Nanobody design against sporulation protein YqfC

The target is sporulation protein YqfC from Halobacteroidaceae, possibly a single domain of it.

Target sequence: MSQDREFIEELKNKFAELFEMPKDTVLDAPRISMVGNMELTLENHRGIIEYTEDQVRIRINSGQVVISGAELIIADLTKQTVNIKGQIIDISFKF

Starting nanobody (numbered sequentially, as is the target): QVQLVESGGGLVQAGGSLRLSCAASGFTVKYVEIYWYRQAPGKEREWVAAIEALDSDTEYADSVKGRFTISRDNAKNTVYLQMNSLKPEDTAVYYCYVEKSNDYWGQGTQVTVSA

A model of the two together, with the target as the first chain:
């Protein structure tokens, strides 16, 4: 009874907060695009946390994107985008 | 094996300056985001500053903005925290920190700011 209702109210509050957020914040959401498992582009990143040939960890507004694989290379890095090439095996998120 | 060794702490009067060093081994500081944290007696450890991997962008806690500067010397594999305009509230043990597969903390260096 109270747990289900409390959970639903929390979801509604989260949606209201997101809906009332400035457009800049919504447009700043991370976007991932891929070419097969060989190339990944992440837009609207907040910086690189760790870069090795087996793992690239990237900060985003909600947490981290962890890209795991082999022979990973950051082929291009700007303030808005990061392009990663190599053998991508796993993509995970840490919130 | 990952190791972080802080140095450069000491006793200084309010308004003074200190530069802390964090010598890293077992990884290359250029490729890992590195943080400074501090812990005053009886308080929780708090974040102070960070320097990003690769392109040296920096971030600071509001309480230290404009007074502290984090930097990196890739040739020496060392991260620095330049602390200016020190206040008694900055008294703490200062730690450098990295998150790789595990959390790695240095041993800490004591900074004491007298009135």
């Amino acid at each position: 009874m109270s747990q289900d209702r409390e959970f639903i109210e929390e979801l509604k509050n989260k949606f209201a907060e997101l809906f009332e957020m400035p457009k800049d914040t919504v447009l700043d959401a991370p976007r991932i695009s891929m070419v097969g498992n060989m190339e990944l582009t992440l837009e609207n990143h907040r910086g690189i946390i760790e870069y090795t040939e087996d793992q690239v960890r990237i900060r985003i507004n909600s947490g981290q994107v962890v890209i795991s694989g082999a022979e990973l290379i950051i082929a291009d890095l700007t303030k808005q985008t990061v392009n990663i090439k190599g053998q991508i095996i796993d993509i995970s998120f840490k919130f | 094996q990952v190791q972080l060794v802080e140095s450069g702490g000491g006793l200084v009067q309010a308004g003074g300056s200190l530069r802390l060093s964090c010598a890293a081994s077992g990884f290359t500081v250029k490729y890992v985001e590195i943080y400074w944290y501090r812990q005053a007696p009886g308080k929780e450890r708090e974040w102070v500053a960070a320097i990003e991997a690769l392109d040296s962008d920096t971030e600071y806690a509001d309480s230290v903005k404009g007074r502290f500067t984090i930097s990196r010397d890739n040739a020496k594999n060392t991260v620095y925290l330049q602390m200016n305009s020190l206040k008694p509230e900055d008294t703490a043990v200062y730690y450098c920190y990295v998150e790789k597969s595990n959390d790695y903390w240095g041993q800490g260096t004591q900074v004491t700011v007298s009135a």

Nothing here was measured in an experiment; all structures and binding effects are computed predictions.

Round 1. Changing Lys100 to Thr in CDR3 came out behind the starting design, the first reference, in the prediction. The lysine had rested against target Glu50 and formed a salt bridge with it. The variant could not be placed reliably on the target, perhaps because threonine is short and uncharged.

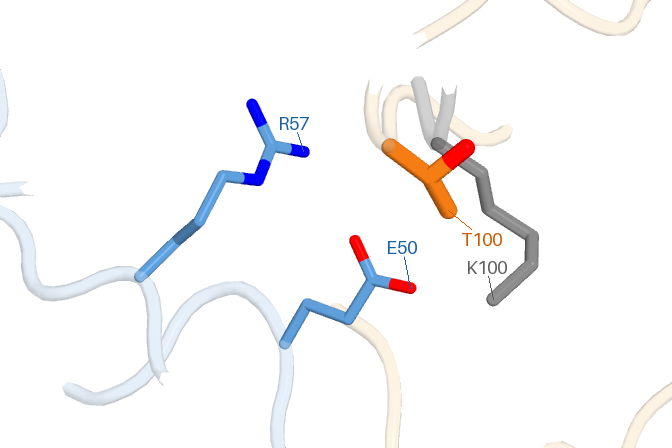
Lys100 to Thr, overlaid on the earlier pose near target Glu50 and Arg57, with the old side chain gray, the new one orange and target residues blue. Only one of the repeated predictions is pictured each time, with dashes for its possible hydrogen bonds; only those that persist from model to model count as bonds in the text.

Round 2. Tyr31 to Ser, in CDR1, left predicted binding about level and was not kept. Serine lost the ring's contact with target Tyr51 but retained the backbone hydrogen bond to it, suggesting that the ring was dispensable. Elsewhere, binder Val32 replaced Lys100 in packing against target Glu50, and binder Leu54 lost touch with target Ile48.

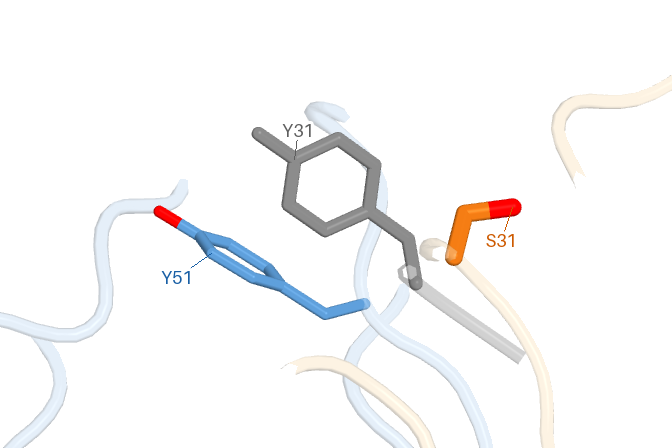
Tyr31 to Ser, shown with target Tyr51.

Round 3. In CDR2, Leu54 to Phe was predicted to diminish binding. Leucine had nestled against a hydrophobic patch formed by target Ile48, Tyr51 and Leu77, whereas phenylalanine gave no dependable binding mode. Both are nonpolar, so the larger, flat ring may have been the wrong shape.

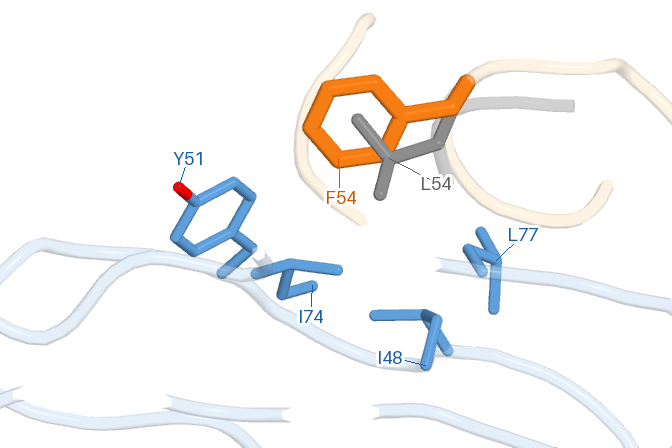
Leu54 to Phe, overlaid on the earlier pose among target Ile48, Tyr51, Ile74 and Leu77.

Round 4. Lys100 to Asn was expected to reduce affinity. Asparagine can donate hydrogen bonds, but lacks the reach and charge behind lysine's salt bridge to target Glu50. Its complex was too uncertain to show what, if anything, replaced that contact.

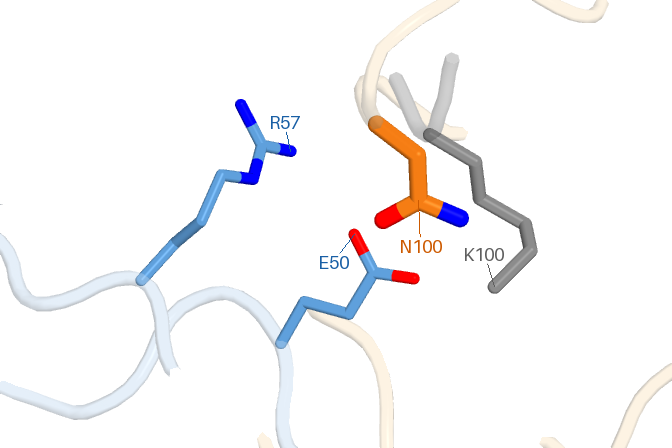
Lys100 to Asn, superimposed on the earlier pose beside target Glu50 and Arg57.

Round 5. With Lys100 to Tyr, the design came out behind in the prediction, again without a convincing placement. Small, polar and aromatic replacements had now all fallen short. The simplest inference was that this reference benefited from a long, positive side chain facing target Glu50.

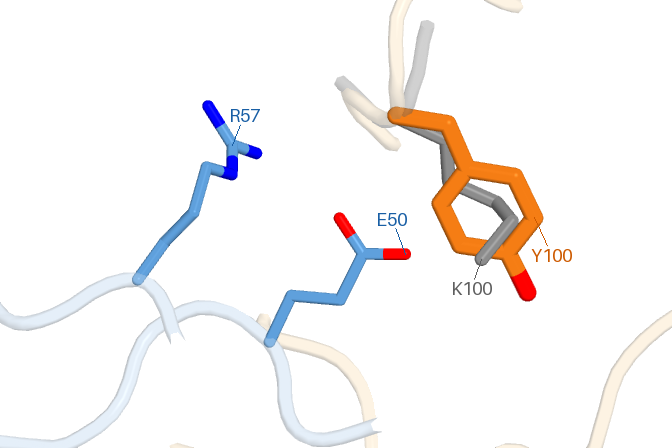
Lys100 to Tyr, laid over the earlier pose with target Glu50 and Arg57.

Round 6. The CDR3 change Glu99 to Gly was predicted to diminish binding. Glutamate had formed salt bridges with target Arg57 and Lys94, plus a hydrogen bond to Arg57 involving the backbone. The variant's position on the target was unresolved, plausibly because glycine removed the negative charge and loosened the loop.

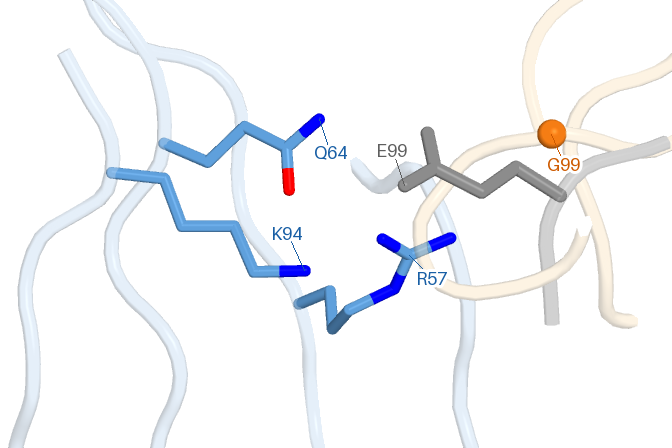
Glu99 to Gly, overlaid on the earlier pose near target Arg57, Gln64 and Lys94.

Round 7. Glu33 to Ala, in CDR1, was expected to enhance affinity and became the reference. Alanine kept both the packing and the backbone hydrogen bond with target Ile49, but gave up a salt bridge to target Arg59. The pose shifted, and binder Glu52 took over that bridge while settling against target Gly47. A small side chain may have let the backbones pair more comfortably, with a neighbour covering the charge.

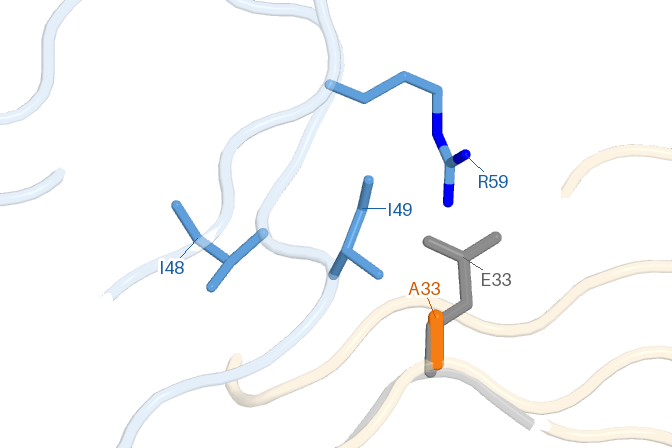
Glu33 to Ala, shown with target Ile48, Ile49 and Arg59.

Round 8. Tyr31 to Gly made no clear difference to predicted affinity, so tyrosine stayed. As with serine, the backbone hydrogen bond to target Tyr51 survived without the ring. In a shifted pose, binder Val32, Leu54 and Glu99 gained contacts with target Glu50, Ile74 and Arg59, respectively. These may have offset the loss of binder Glu52's new contacts and of the backbone bond between binder Ala53 and target Ile48.

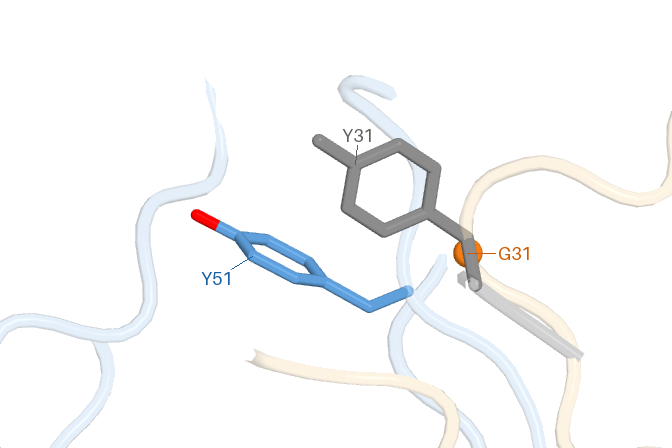
Tyr31 to Gly, shown with target Tyr51.

Round 9. Glu99 to Tyr came out far behind in the prediction. In the reference, glutamate lay against target Arg57, making both a salt bridge and a hydrogen bond, while the variant had no trustworthy pose. With tiny and bulky neutral residues both doing worse, the negative charge looked like the important feature.

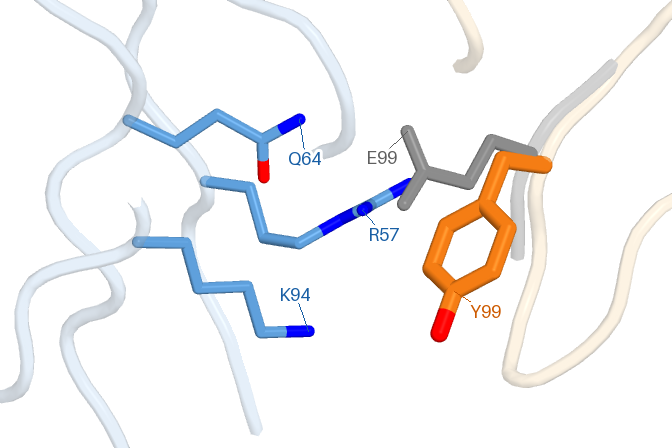
Glu99 to Tyr, superimposed on the earlier pose with target Arg57, Gln64 and Lys94.

Round 10. Tyr31 to Ile was expected to reduce affinity sharply. No reliable complex emerged, so the fate of the contacts with target Tyr51 was unknown. Since serine and glycine had been tolerated, losing the ring was an unlikely cause. Isoleucine branches right next to the backbone and may have crowded the hydrogen bond that the other three residues all made.

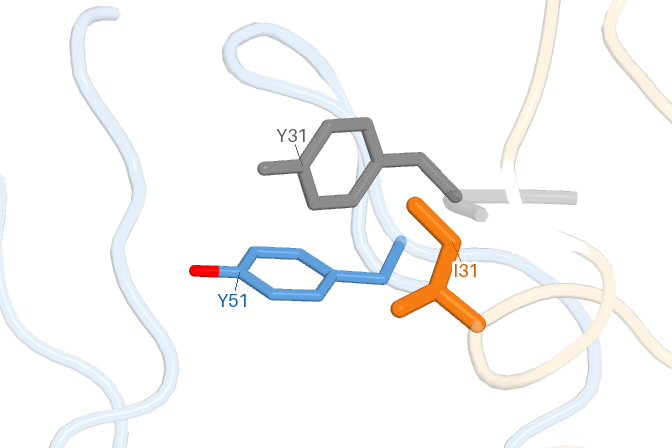
Tyr31 to Ile, shown with target Tyr51.

Round 11. In CDR2, Glu52 to Tyr was predicted to boost binding greatly and was carried forward. Glutamate had only touched target Gly47 and paired with Arg59. Tyrosine spread across target Gly47, Ile48, Ile49 and Arg59 and hydrogen-bonded to the arginine, probably benefiting from a broad nonpolar face with a polar tip. As the pose shifted, binder Ser56 gained packing and a hydrogen bond to the backbone of target Ile48, and binder Val32 reached target Glu50. Binder Tyr35 lost its hydrogen bond to target Arg59, while binder Leu54 and Glu99 stopped packing against target Ile48 and Arg57, respectively.

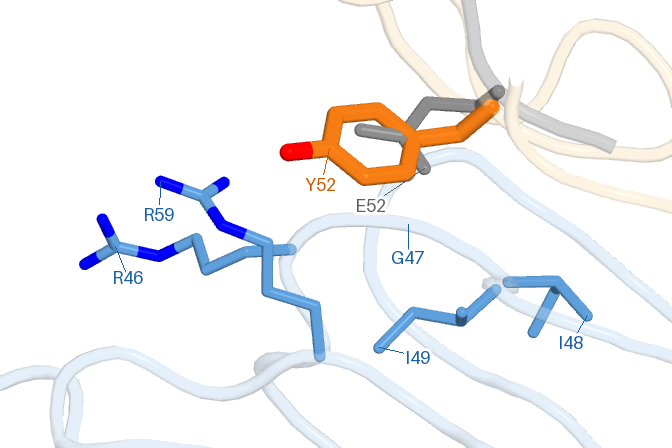
Glu52 to Tyr, shown with target Arg46, Gly47, Ile48, Ile49 and Arg59.

Round 12. Next door, Ala53 to Trp came out well behind the new reference in the prediction. Alanine had sat against target Ile48, with a hydrogen bond joining their backbones. The variant could not be positioned with confidence, and such a close approach probably left no room for an indole ring.

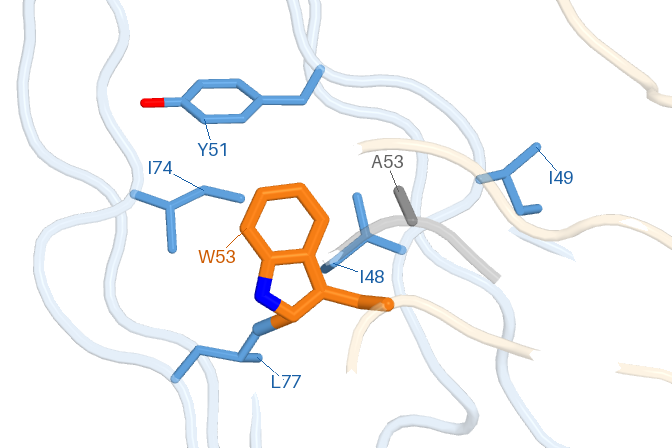
Ala53 to Trp, shown with target Ile48, Ile49, Tyr51, Ile74 and Leu77.

Round 13. Leu54 to Pro was predicted to diminish binding severely. Leucine still contacted target Tyr51 and Leu77, but proline yielded no credible arrangement. It has less reach and restricts the backbone, possibly disturbing the adjacent Ala53. Together with the phenylalanine result, this suggested that the patch needed a particular shape as well as hydrophobicity.

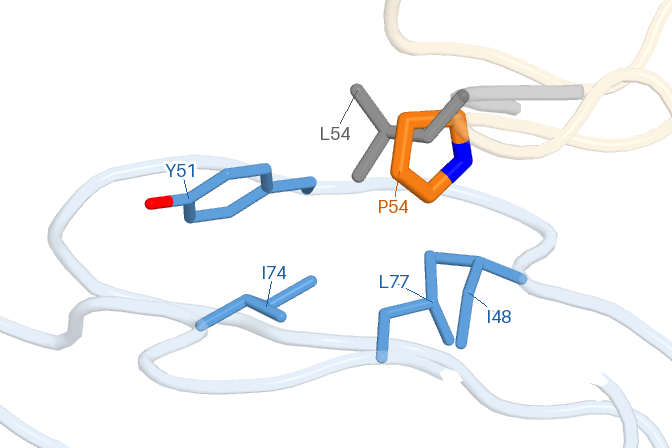
Leu54 to Pro, overlaid on the earlier pose among target Ile48, Tyr51, Ile74 and Leu77.

Round 14. For Tyr52 to His, a large reduction in affinity was expected. Histidine still lay against target Gly47 and Ile48 but reached neither Ile49 nor Arg59. The salt bridge from binder Glu59 to target Arg59 also went, as did binder Val32's contact with target Glu50. Binder Tyr35 and Glu99 regained their links to target Arg59 and Lys94, apparently without compensating. Tyrosine's length and hydroxyl therefore seemed to matter beyond simply having a ring.

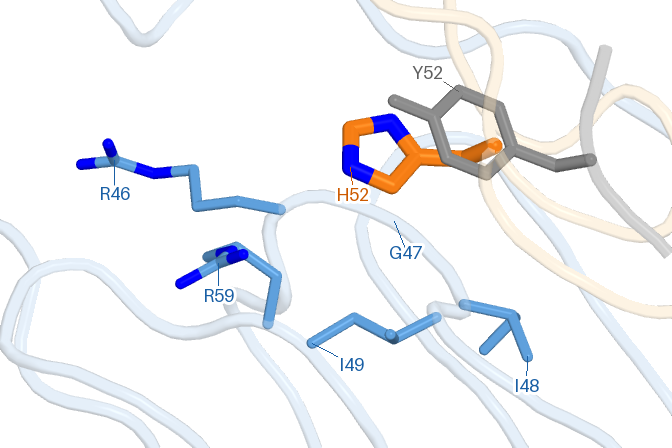
Tyr52 to His, shown with target Arg46, Gly47, Ile48, Ile49 and Arg59.

Round 15. Ser56 to Gly, in CDR2, finished roughly even in the prediction and was not adopted. Serine had touched target Gly47, Ile48 and Leu77 and hydrogen-bonded to the Ile48 backbone, whereas glycine made no lasting contact. Binder Val32 and Glu59 also lost their contacts with target Glu50 and Arg59. The loop may have compensated, as binder Tyr52 reached target Arg46, binder Asp55 met target Leu77, and binder Asp57 formed a salt bridge with target Lys79.

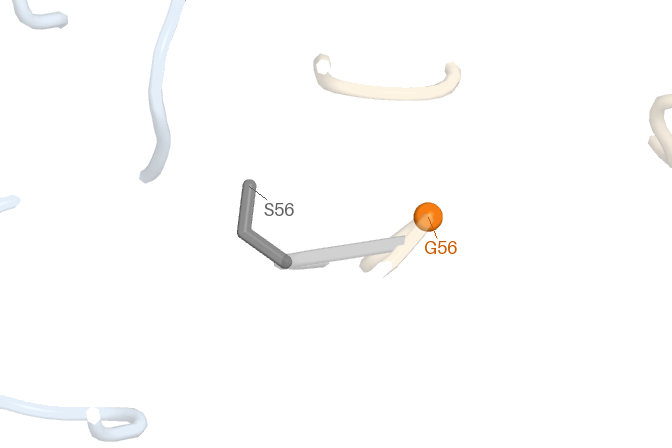
Ser56 to Gly, with the old binder laid onto the new pose and no target residue near enough to draw.

Round 16. Val32 to Tyr, in CDR1, was expected to enhance affinity and was kept. Both residues leaned on target Glu50, and binder Lys100 actually lost its salt bridge to that glutamate, so the contacts did not explain the gain. The larger ring may have covered Glu50 better. Whatever the cause, the lysine's bridge appeared dispensable in this setting.

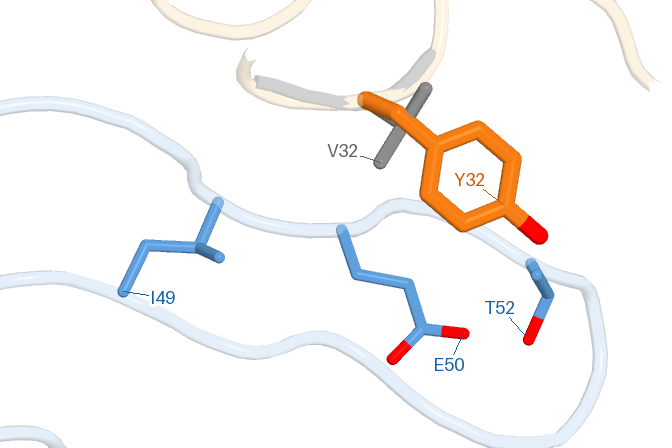
Val32 to Tyr, with the old binder laid onto the new pose near target Ile49, Glu50 and Thr52.

The best design combined Glu33 to Ala, Glu52 to Tyr and Val32 to Tyr. It came out far ahead of the start in the prediction, with a confidently modelled interface.

Final sequence: QVQLVESGGGLVQAGGSLRLSCAASGFTVKYYAIYWYRQAPGKEREWVAAIYALDSDTEYADSVKGRFTISRDNAKNTVYLQMNSLKPEDTAVYYCYVEKSNDYWGQGTQVTVSA

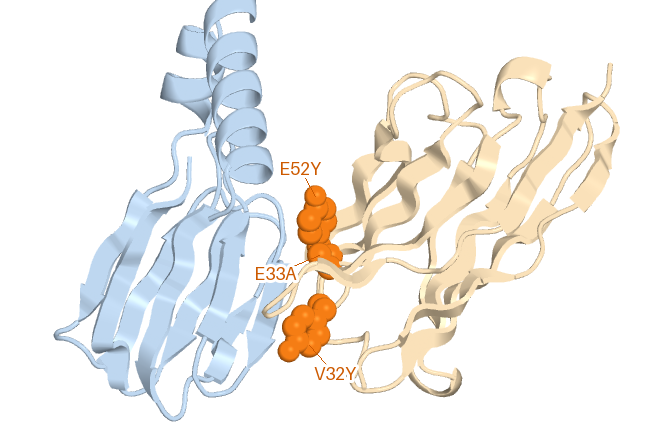
The final complex, with the target pale blue, the binder pale orange and the side chains that differ from the start as orange spheres.

For this target, the predictions favor a binder that pairs its backbone with the stretch from Ile48 to Tyr51, using binder positions 31, 33 and 53. Alanine suits 33 and 53, while 31 accepts tyrosine, serine or glycine. The largest predicted gain comes from tyrosine at binder position 52, spanning target Gly47 to Ile49 and bonding to Arg59. The models also prefer leucine at 54 against target Tyr51 and Leu77, tyrosine at 32 against target Glu50, and glutamate at 99 facing target Arg57. Binder Asp57 and Glu59 add salt bridges to target Lys79 and Arg59, though neither was varied, and the serine at 56 appears optional.

The predictions argue against isoleucine at binder position 31, histidine at 52, bulk at 53, phenylalanine or proline at 54, and removing the charge at 99. Lysine remains the safest choice at 100, although its replacements were tried only while it still paired with target Glu50.